Substitutions in a minibinder against an Absicoccus Hsp20/alpha crystallin family protein

Target sequence: MKRERNLDLFHESNTMKTDIVEKDGNYIMKVEIPGFEKAEIHAELVNDYLYVRAEKPDTEHKKGTIIQRERSNRYSRRYYVGDGYNENDFKAHFENGILTIVFPDKKTEDQEKPREIKID

Starting binder sequence: MSFDFDSSDAQELARLLEARLREYERQNGRSIEFSIRRLQVAPPRRTESGRPYYRVVMELDDNTVFKFSSTDLADLSRQVARTLIRHQ

Predicted complex (target, then binder):
């Protein structure tokens, strides 16, 4: 098959829309998860990836017959953040349908700088 | 616009990435298939030592978002290529 590296800048996304901003050495990630409660949102670090999941209990639609369904009870998105993170690097809160995750920029070039060892 | 990047940095990254993937395919006798939905190269900032520091966000058509950073576009292209190869 002919090789196709599509560096197409065309953009299309309609679930868990995400903005990422860098400020003062931190990344601030804002993920839209409308219609979910905090207890239904999960964020996990597995290897080099941050996983965000939103799940609703099946009981939300127990009354009546479903005639048309476009909303899912489950959404997920994954974010490659690279190595060098642990779960304590991430601070998250959920408010007004937006999950905000803040984590530090792990700069590899700074590890070559001298770092003084404390002598007590 | 949904992309805010220095077009010369993004073009250079694209060239370096293409070269790395082409070499990988040559060495392995296989094609790499992917579709990048979005690639943003933020304006570089300066490190404490004065080097440019690049930040890149890439989104694939499987909805996975990738964040990369480096003081060197060649190193950045290596990180992206390695990640795309593993993502297969």
């Amino acid at each position: 098959m002919k090789r196709e590296r599509n560096l197409d800048l065309f953009h299309e996304s309609n679930t868990m829309k995400t903005d990422i901003v860098e400020k003062d050495g931190n990344y601030i990630m804002k993920v839209e998860i409308p219609g979910f409660e905090k207890a239904e949102i999960h964020a996990e670090l597995v290897n080099d990836y941050l996983y965000v999941r939103a799940e609703k209990p099946d009981t939300e639609h127990k009354k009546g017959t479903i005639i048309q369904r476009e909303r899912s009870n489950r959404y997920s998105r994954r974010y490659y953040v690279g190595d060098g993170y642990n779960e304590n690097d991430f601070k998250a809160h959920f408010e007004n349908g937006i999950l905000t995750i803040v984590f530090p920029d792990k700069k590899t070039e700074d590890q070559e700088k001298p770092r003084e060892i404390k002598i007590d | 616009m949904s992309f805010d990047f220095d077009s010369s940095d993004a073009q250079e990254l694209a060239r370096l990435l293409e070269a790395r993937l082409r070499e990988y395919e040559r060495q392995n006798g296989r094609s790499i298939e992917f579709s990048i939905r979005r690639l943003q190269v933020a304006p570089p900032r300066r490190t404490e030592s004065g080097r440019p520091y690049y930040r890149v966000v890439m989104e694939l058509d499987d909805n996975t978002v990738f964040k990369f950073s480096s003081t060197d576009l060649a190193d950045l292209s290596r990180q992206v290529a390695r990640t795309l190869i593993r993502h297969q």

All structures and outcomes were computational predictions, and none was confirmed by experiment.

(1) The T83V variant was predicted to bind more avidly than the starting design and became the incumbent. In the binder's second helix, Val83 packed against target Tyr80, as Thr83 had, although the pose shifted. Replacing a hydroxyl with a methyl group probably suited this aromatic neighbor.

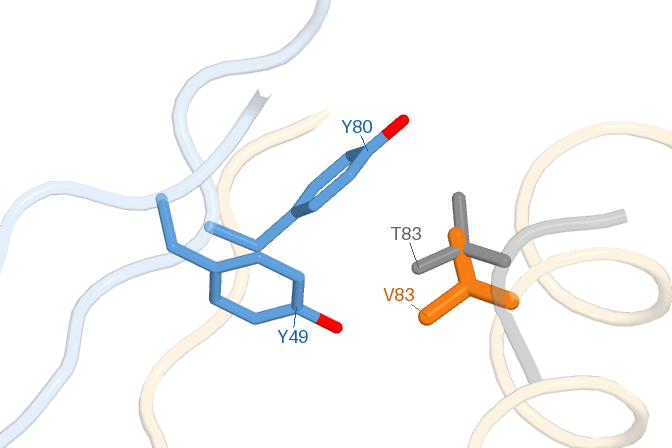
T83V near target Tyr49 and Tyr80, with the old side chain gray, the new one orange and target residues blue. Dashes in these pictures mark polar contacts in a single prediction; the text goes by what most predictions agree on, which may be fewer bonds.

(2) For V65I, the prediction was essentially unchanged binding, and the incumbent stayed. On the binder's fourth strand, Ile65 preserved the backbone hydrogen bonds to target Arg78 and Tyr80 and extended its packing from Tyr79 to Thr18 and Arg77. Binder Arg86, however, lost its salt bridge to target Asp48.

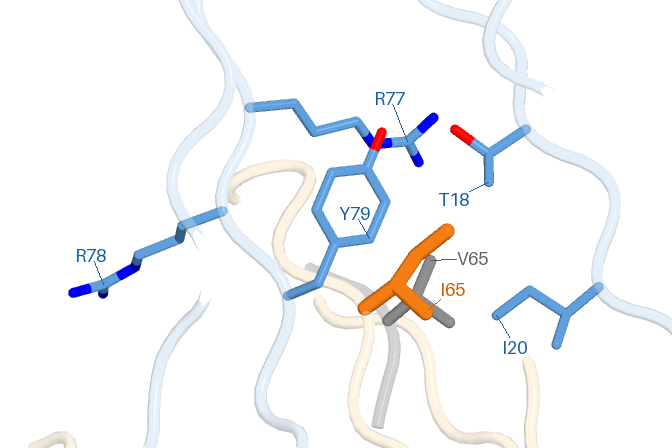
V65I with target Thr18, Ile20, Arg77, Arg78 and Tyr79.

(3) When F68K was modeled, the complex was greatly destabilized, and the variant was discarded. Binder Phe68, on the fourth strand, had rested against target Tyr80, whereas lysine yielded no reliable pose. A flexible, charged side chain was presumably a poor replacement for the aromatic ring.

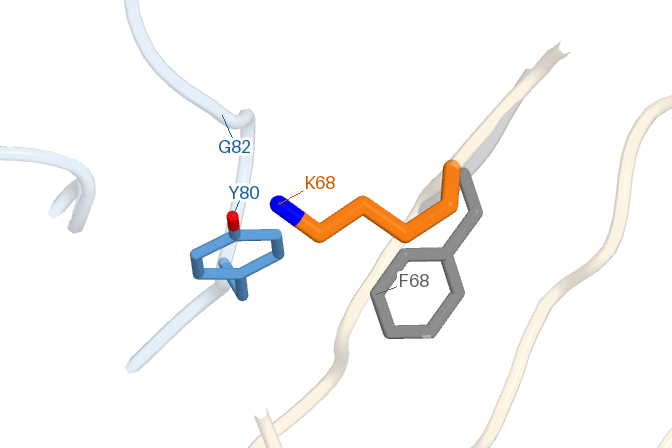
F68K overlaid on the earlier pose, with target Tyr80 and Gly82.

(4) The E33Y/E59Q/F66W variant was expected to bind far less avidly than the incumbent and could not be placed with confidence. Binder Glu59 had formed a salt bridge with target Arg77, Phe66 had packed against target Tyr49 and Tyr80, and Glu33 had lacked a stable contact. Lost charge or added bulk could have been responsible, but neither was tested alone.

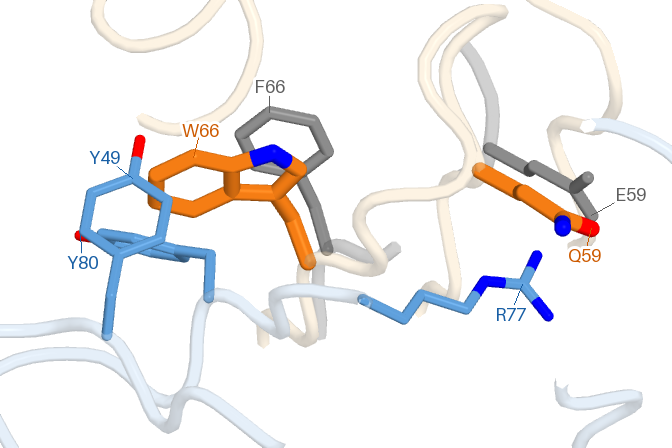
F66W and E59Q overlaid on the earlier pose, with target Tyr49, Arg77 and Tyr80.

(5) For K67V, the computed binding was about the same, and the substitution was not kept. Binder Lys67, on the fourth strand, had packed against target Tyr27, Val81 and Phe103. Valine reached only Tyr27 but retained the backbone pairing with Tyr80, which suggested that the backbone mattered more here than the side chain.

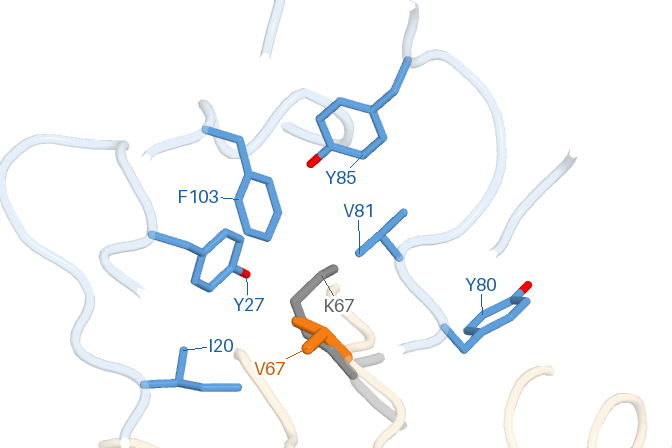
K67V with target Ile20, Tyr27, Tyr80, Val81, Tyr85 and Phe103.

(6) Modeling E33F/F34L/D62Y gave a much less stable complex, with no dependable pose. Among these binder loop residues, Glu33 had no persistent partner, Phe34 only grazed target Met1, and Asp62 formed a salt bridge with target Arg78. Removal of that acid was a plausible cause, although the substitutions were not separated.

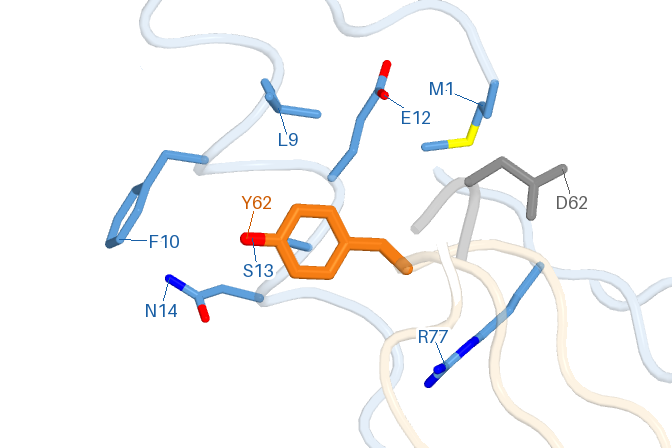
D62Y overlaid on the earlier pose, with nearby target residues including Glu12, Ser13 and Arg77.

(7) The Y53L/D61Q/K67Y variant was predicted to bind about as well as the incumbent, which remained. Binder Leu53 lost the tyrosine's hydrogen bond to target Asp105, and Gln61 gave up packing against target Met1. Binder Tyr67 moved its packing to target Ile20 and Tyr79 while still pairing with the Tyr80 backbone. The new packing may have offset the losses.

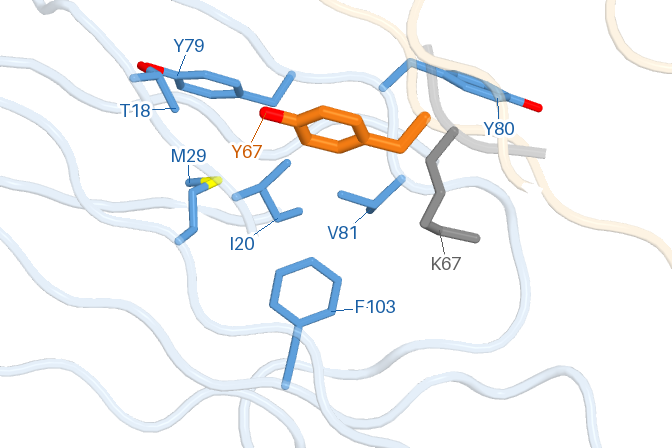
K67Y with surrounding target residues including Ile20, Tyr79 and Tyr80.

(8) For E48Y/F68Y/S69L, the prediction was far weaker binding, without a trustworthy pose. Binder Glu48 had lightly touched target Glu112, and Ser69 had brushed target Tyr27, Asp105 and Lys107. F68Y added a hydroxyl to the ring that packed against target Tyr80. The loss could not be assigned to any one substitution.

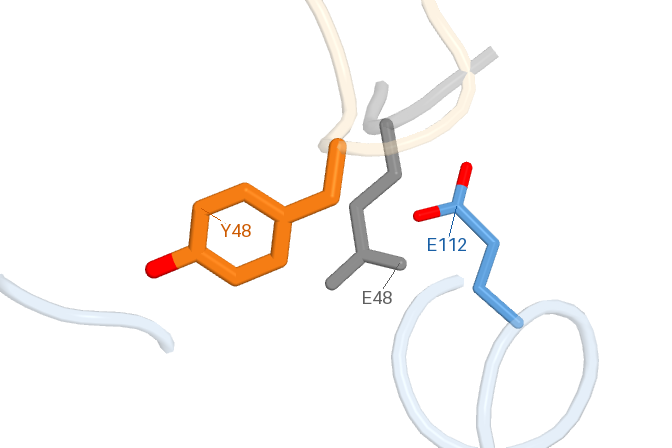
E48Y overlaid on the earlier pose, with target Glu112.

(9) When M1F was modeled, the complex was severely destabilized and no convincing pose emerged. The binder's N-terminal methionine had made no lasting contact with the target, so the contacts offered no explanation.

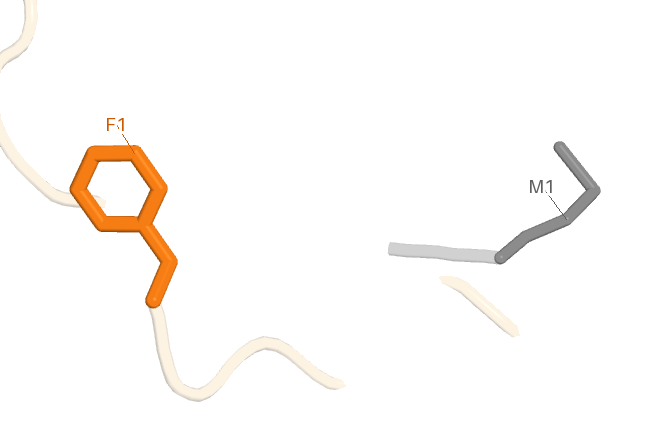
M1F overlaid on the earlier pose, with no target residue close enough to draw.

(10) The N63G/V65I/R86A variant was expected to bind much less avidly than the incumbent, and its placement was uncertain. Glycine removed the side chain with which binder Asn63 had hydrogen bonded to and packed against target Arg77, while alanine precluded binder Arg86's salt bridge to target Asp48. V65I alone had been neutral, which pointed to the other substitutions or to the combination.

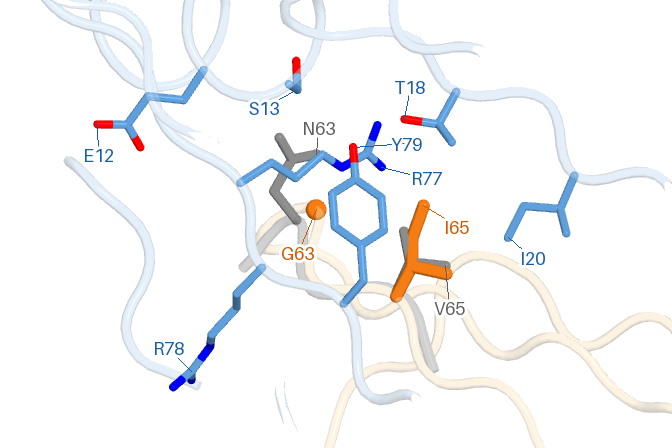
V65I and N63G overlaid on the earlier pose, with target residues including Glu12, Arg77, Arg78 and Tyr79.

(11) For E48D/E59K/D62E, the computed binding was far worse, with no reliable pose. E59K put a positive charge where the binder had paired with target Arg77, and D62E lengthened the partner of target Arg78. E48D shortened a peripheral loop residue. Repulsion from Arg77 was a reasonable but untested explanation.

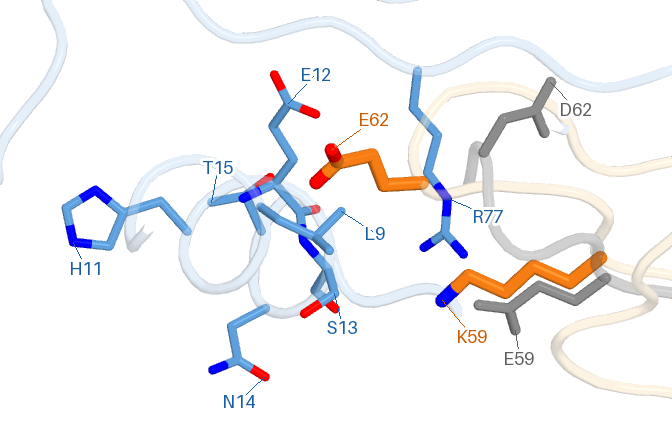
D62E and E59K overlaid on the earlier pose, with target residues including Glu12, Ser13 and Arg77.

(12) Modeling Q79R left the stability of the complex essentially unaffected, and the incumbent stayed. Gln79, in the binder's second helix, had no steady partner. The longer arginine hydrogen bonded to and packed against target Thr108 in a shifted pose, but this loop contact brought no clear benefit.

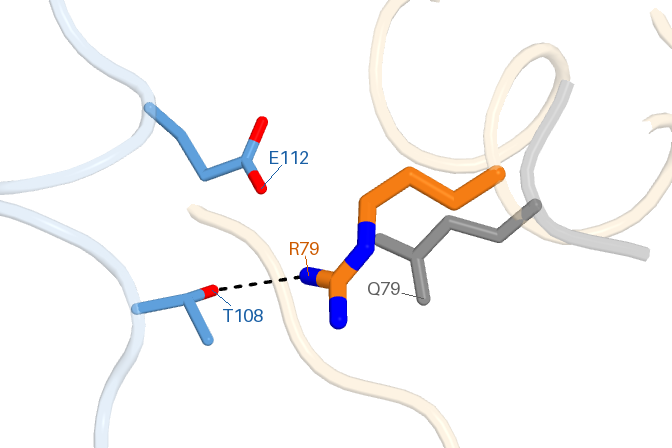
Q79R with target Thr108 and Glu112.

(13) The E48F variant was predicted to bind far less avidly than the incumbent. Where the glutamate had only skimmed target Glu112, binder Phe48 packed against target Lys113 and Pro114, and binder Ser49 gained a hydrogen bond to Glu112. The pose shifted, and the added contacts did not account for the decline.

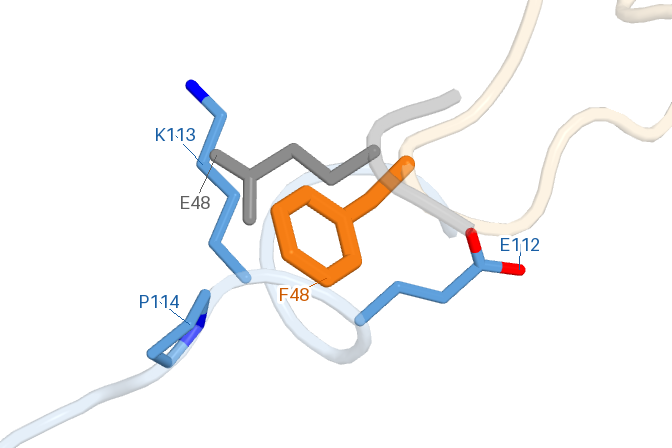
E48F with target Glu112, Lys113 and Pro114.

(14) For S69N, the prediction was much poorer binding, and no confident placement was found. Ser69, on the binder's fourth strand, had only light contact with target Tyr27, Asp105 and Lys107. Given that the variant containing S69L also fared badly, this site may have had little room for a larger residue.

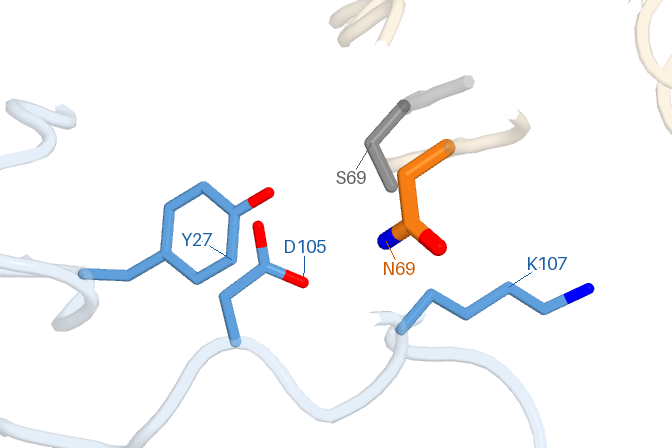
S69N with target Tyr27, Asp105 and Lys107.

(15) When V65I/D75A/Q79R was modeled, the complex was greatly stabilized, and this variant became the incumbent. Binder Ile65 kept its backbone pairing and packed against target Arg77 and Tyr79. Binder Ala75, replacing an aspartate without a steady contact, packed against target Asp110, while binder Arg79 formed a salt bridge with Asp110 and lay against Thr108. In the shifted pose, binder Ser70 and His87 gained hydrogen bonds to target Asp110 and Tyr49, respectively, though binder Arg86 lost its salt bridge. V65I and Q79R had each been neutral, so removing a negative charge may have let Asp110 approach, but D75A was never tested alone.

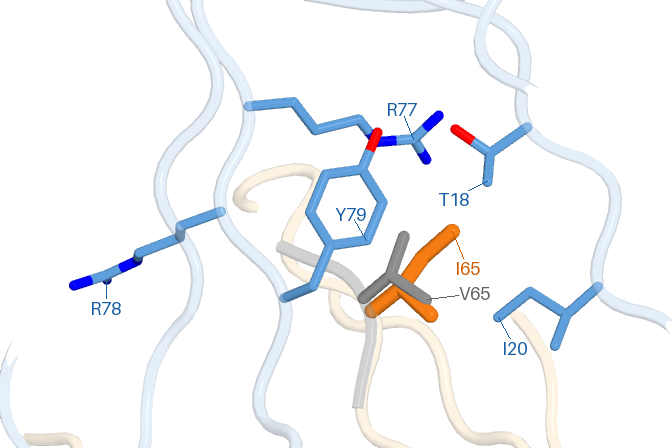
V65I in the combined variant, with target Thr18, Ile20, Arg77, Arg78 and Tyr79.

(16) The F68K variant of the new incumbent was expected to bind far less avidly. As before, replacing the binder ring that packed against target Tyr80 left no dependable pose. The added contacts around target Asp110 apparently could not compensate.

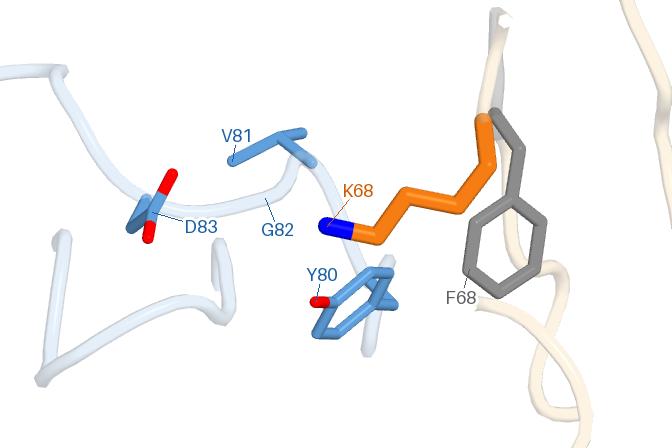
F68K overlaid on the earlier pose, with target Tyr80, Val81, Gly82 and Asp83.

(17) For L17F, the computed binding was much weaker. Neither side chain, in the binder's first helix, made steady contact with the target. The pose nevertheless shifted, breaking binder Arg79's salt bridge to target Asp110 and binder His87's hydrogen bond to target Tyr49. The bulkier ring may have disturbed the binder's own packing.

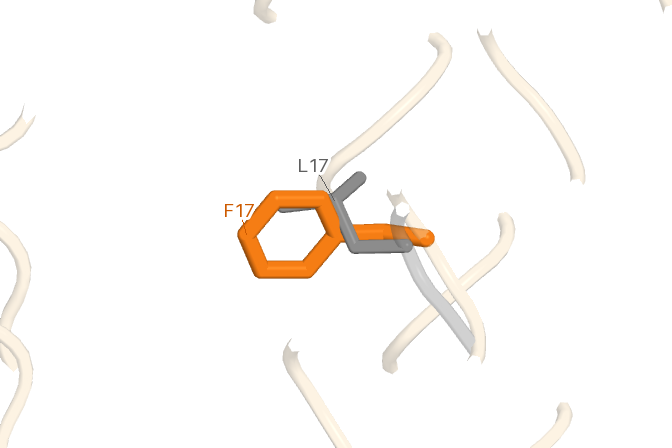
L17F with the old binder overlaid on the new pose and no target residue close enough to draw.

(18) Modeling N63G left the complex about as stable as before, and the substitution was not adopted. Binder Gly63 retained the backbone hydrogen bond to target Arg77 but lost the asparagine's side-chain hydrogen bond and packing. That side chain seemed dispensable in this background.

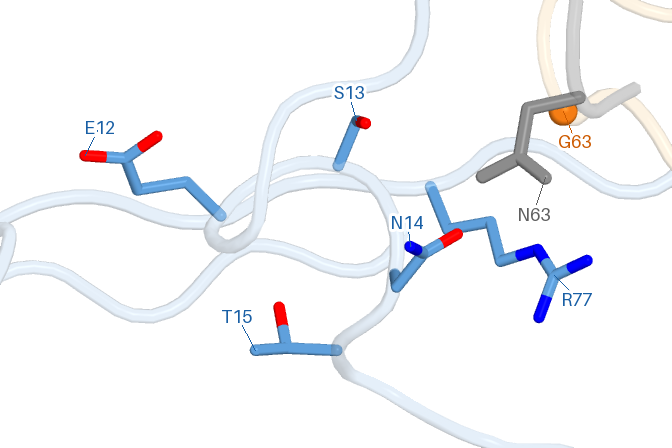
N63G with target Glu12, Ser13, Asn14, Thr15 and Arg77.

(19) The M1F/K67V/T71P variant was predicted to bind about as well as the incumbent, which was retained. Binder Val67 lost target Phe103 but kept Tyr27 and the Tyr80 backbone pairing, while Phe1 and Pro71 had no steady partners. Binder Ser69 gained a hydrogen bond to target Asp105, whereas binder Ser70 and Arg79 lost their bonds to target Asp110. The contacts did not reveal why M1F was tolerated here.

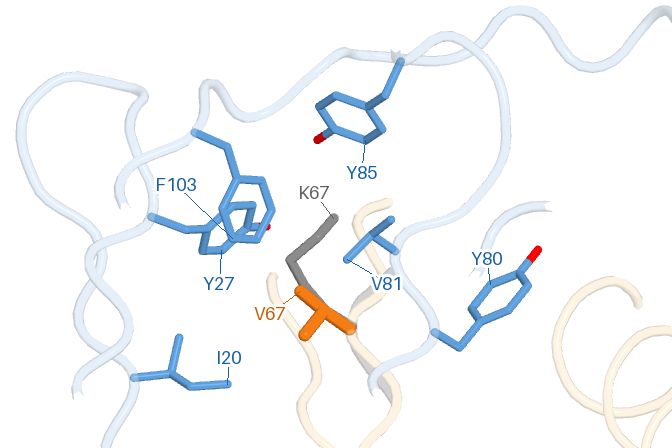
K67V in the combined variant, with target Ile20, Tyr27, Tyr80, Val81, Tyr85 and Phe103.

The best design overall was variant 15, carrying V65I/D75A/Q79R/T83V. It had a confidently modeled interface and was predicted to bind far better than the starting design.

Final binder sequence: MSFDFDSSDAQELARLLEARLREYERQNGRSIEFSIRRLQVAPPRRTESGRPYYRVVMELDDNTIFKFSSTDLAALSRRVARVLIRHQ

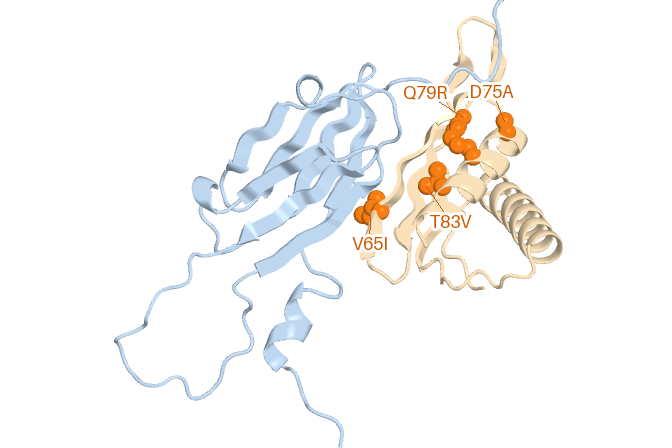
The final complex, with the target pale blue, the binder pale orange and side chains differing from the start shown as orange spheres.

The predictions favored a binder strand paired with the backbone of target Arg78 and Tyr80 through positions 65 and 67. Position 65 accepted valine or isoleucine, and position 67 tolerated varied side chains. Target Tyr80 was best served by hydrophobic neighbors, namely binder Phe66, Phe68 and Val83. Around this core, the favored design set acidic Glu59 and Asp62 against target Arg77 and Arg78, and basic Arg45 and Arg55 against target Glu22, although these pairs were not tested individually. The large gain came with binder Ile65, a small uncharged residue at 75 and arginine at 79, the latter pair facing target Asp110.

The predictions argued against lysine at binder position 68, enlarging Ser69, and phenylalanine at 17 or 48. More tentatively, they disfavored replacing Glu59 or Asp62. Additional contacts alone did not reliably improve predicted binding.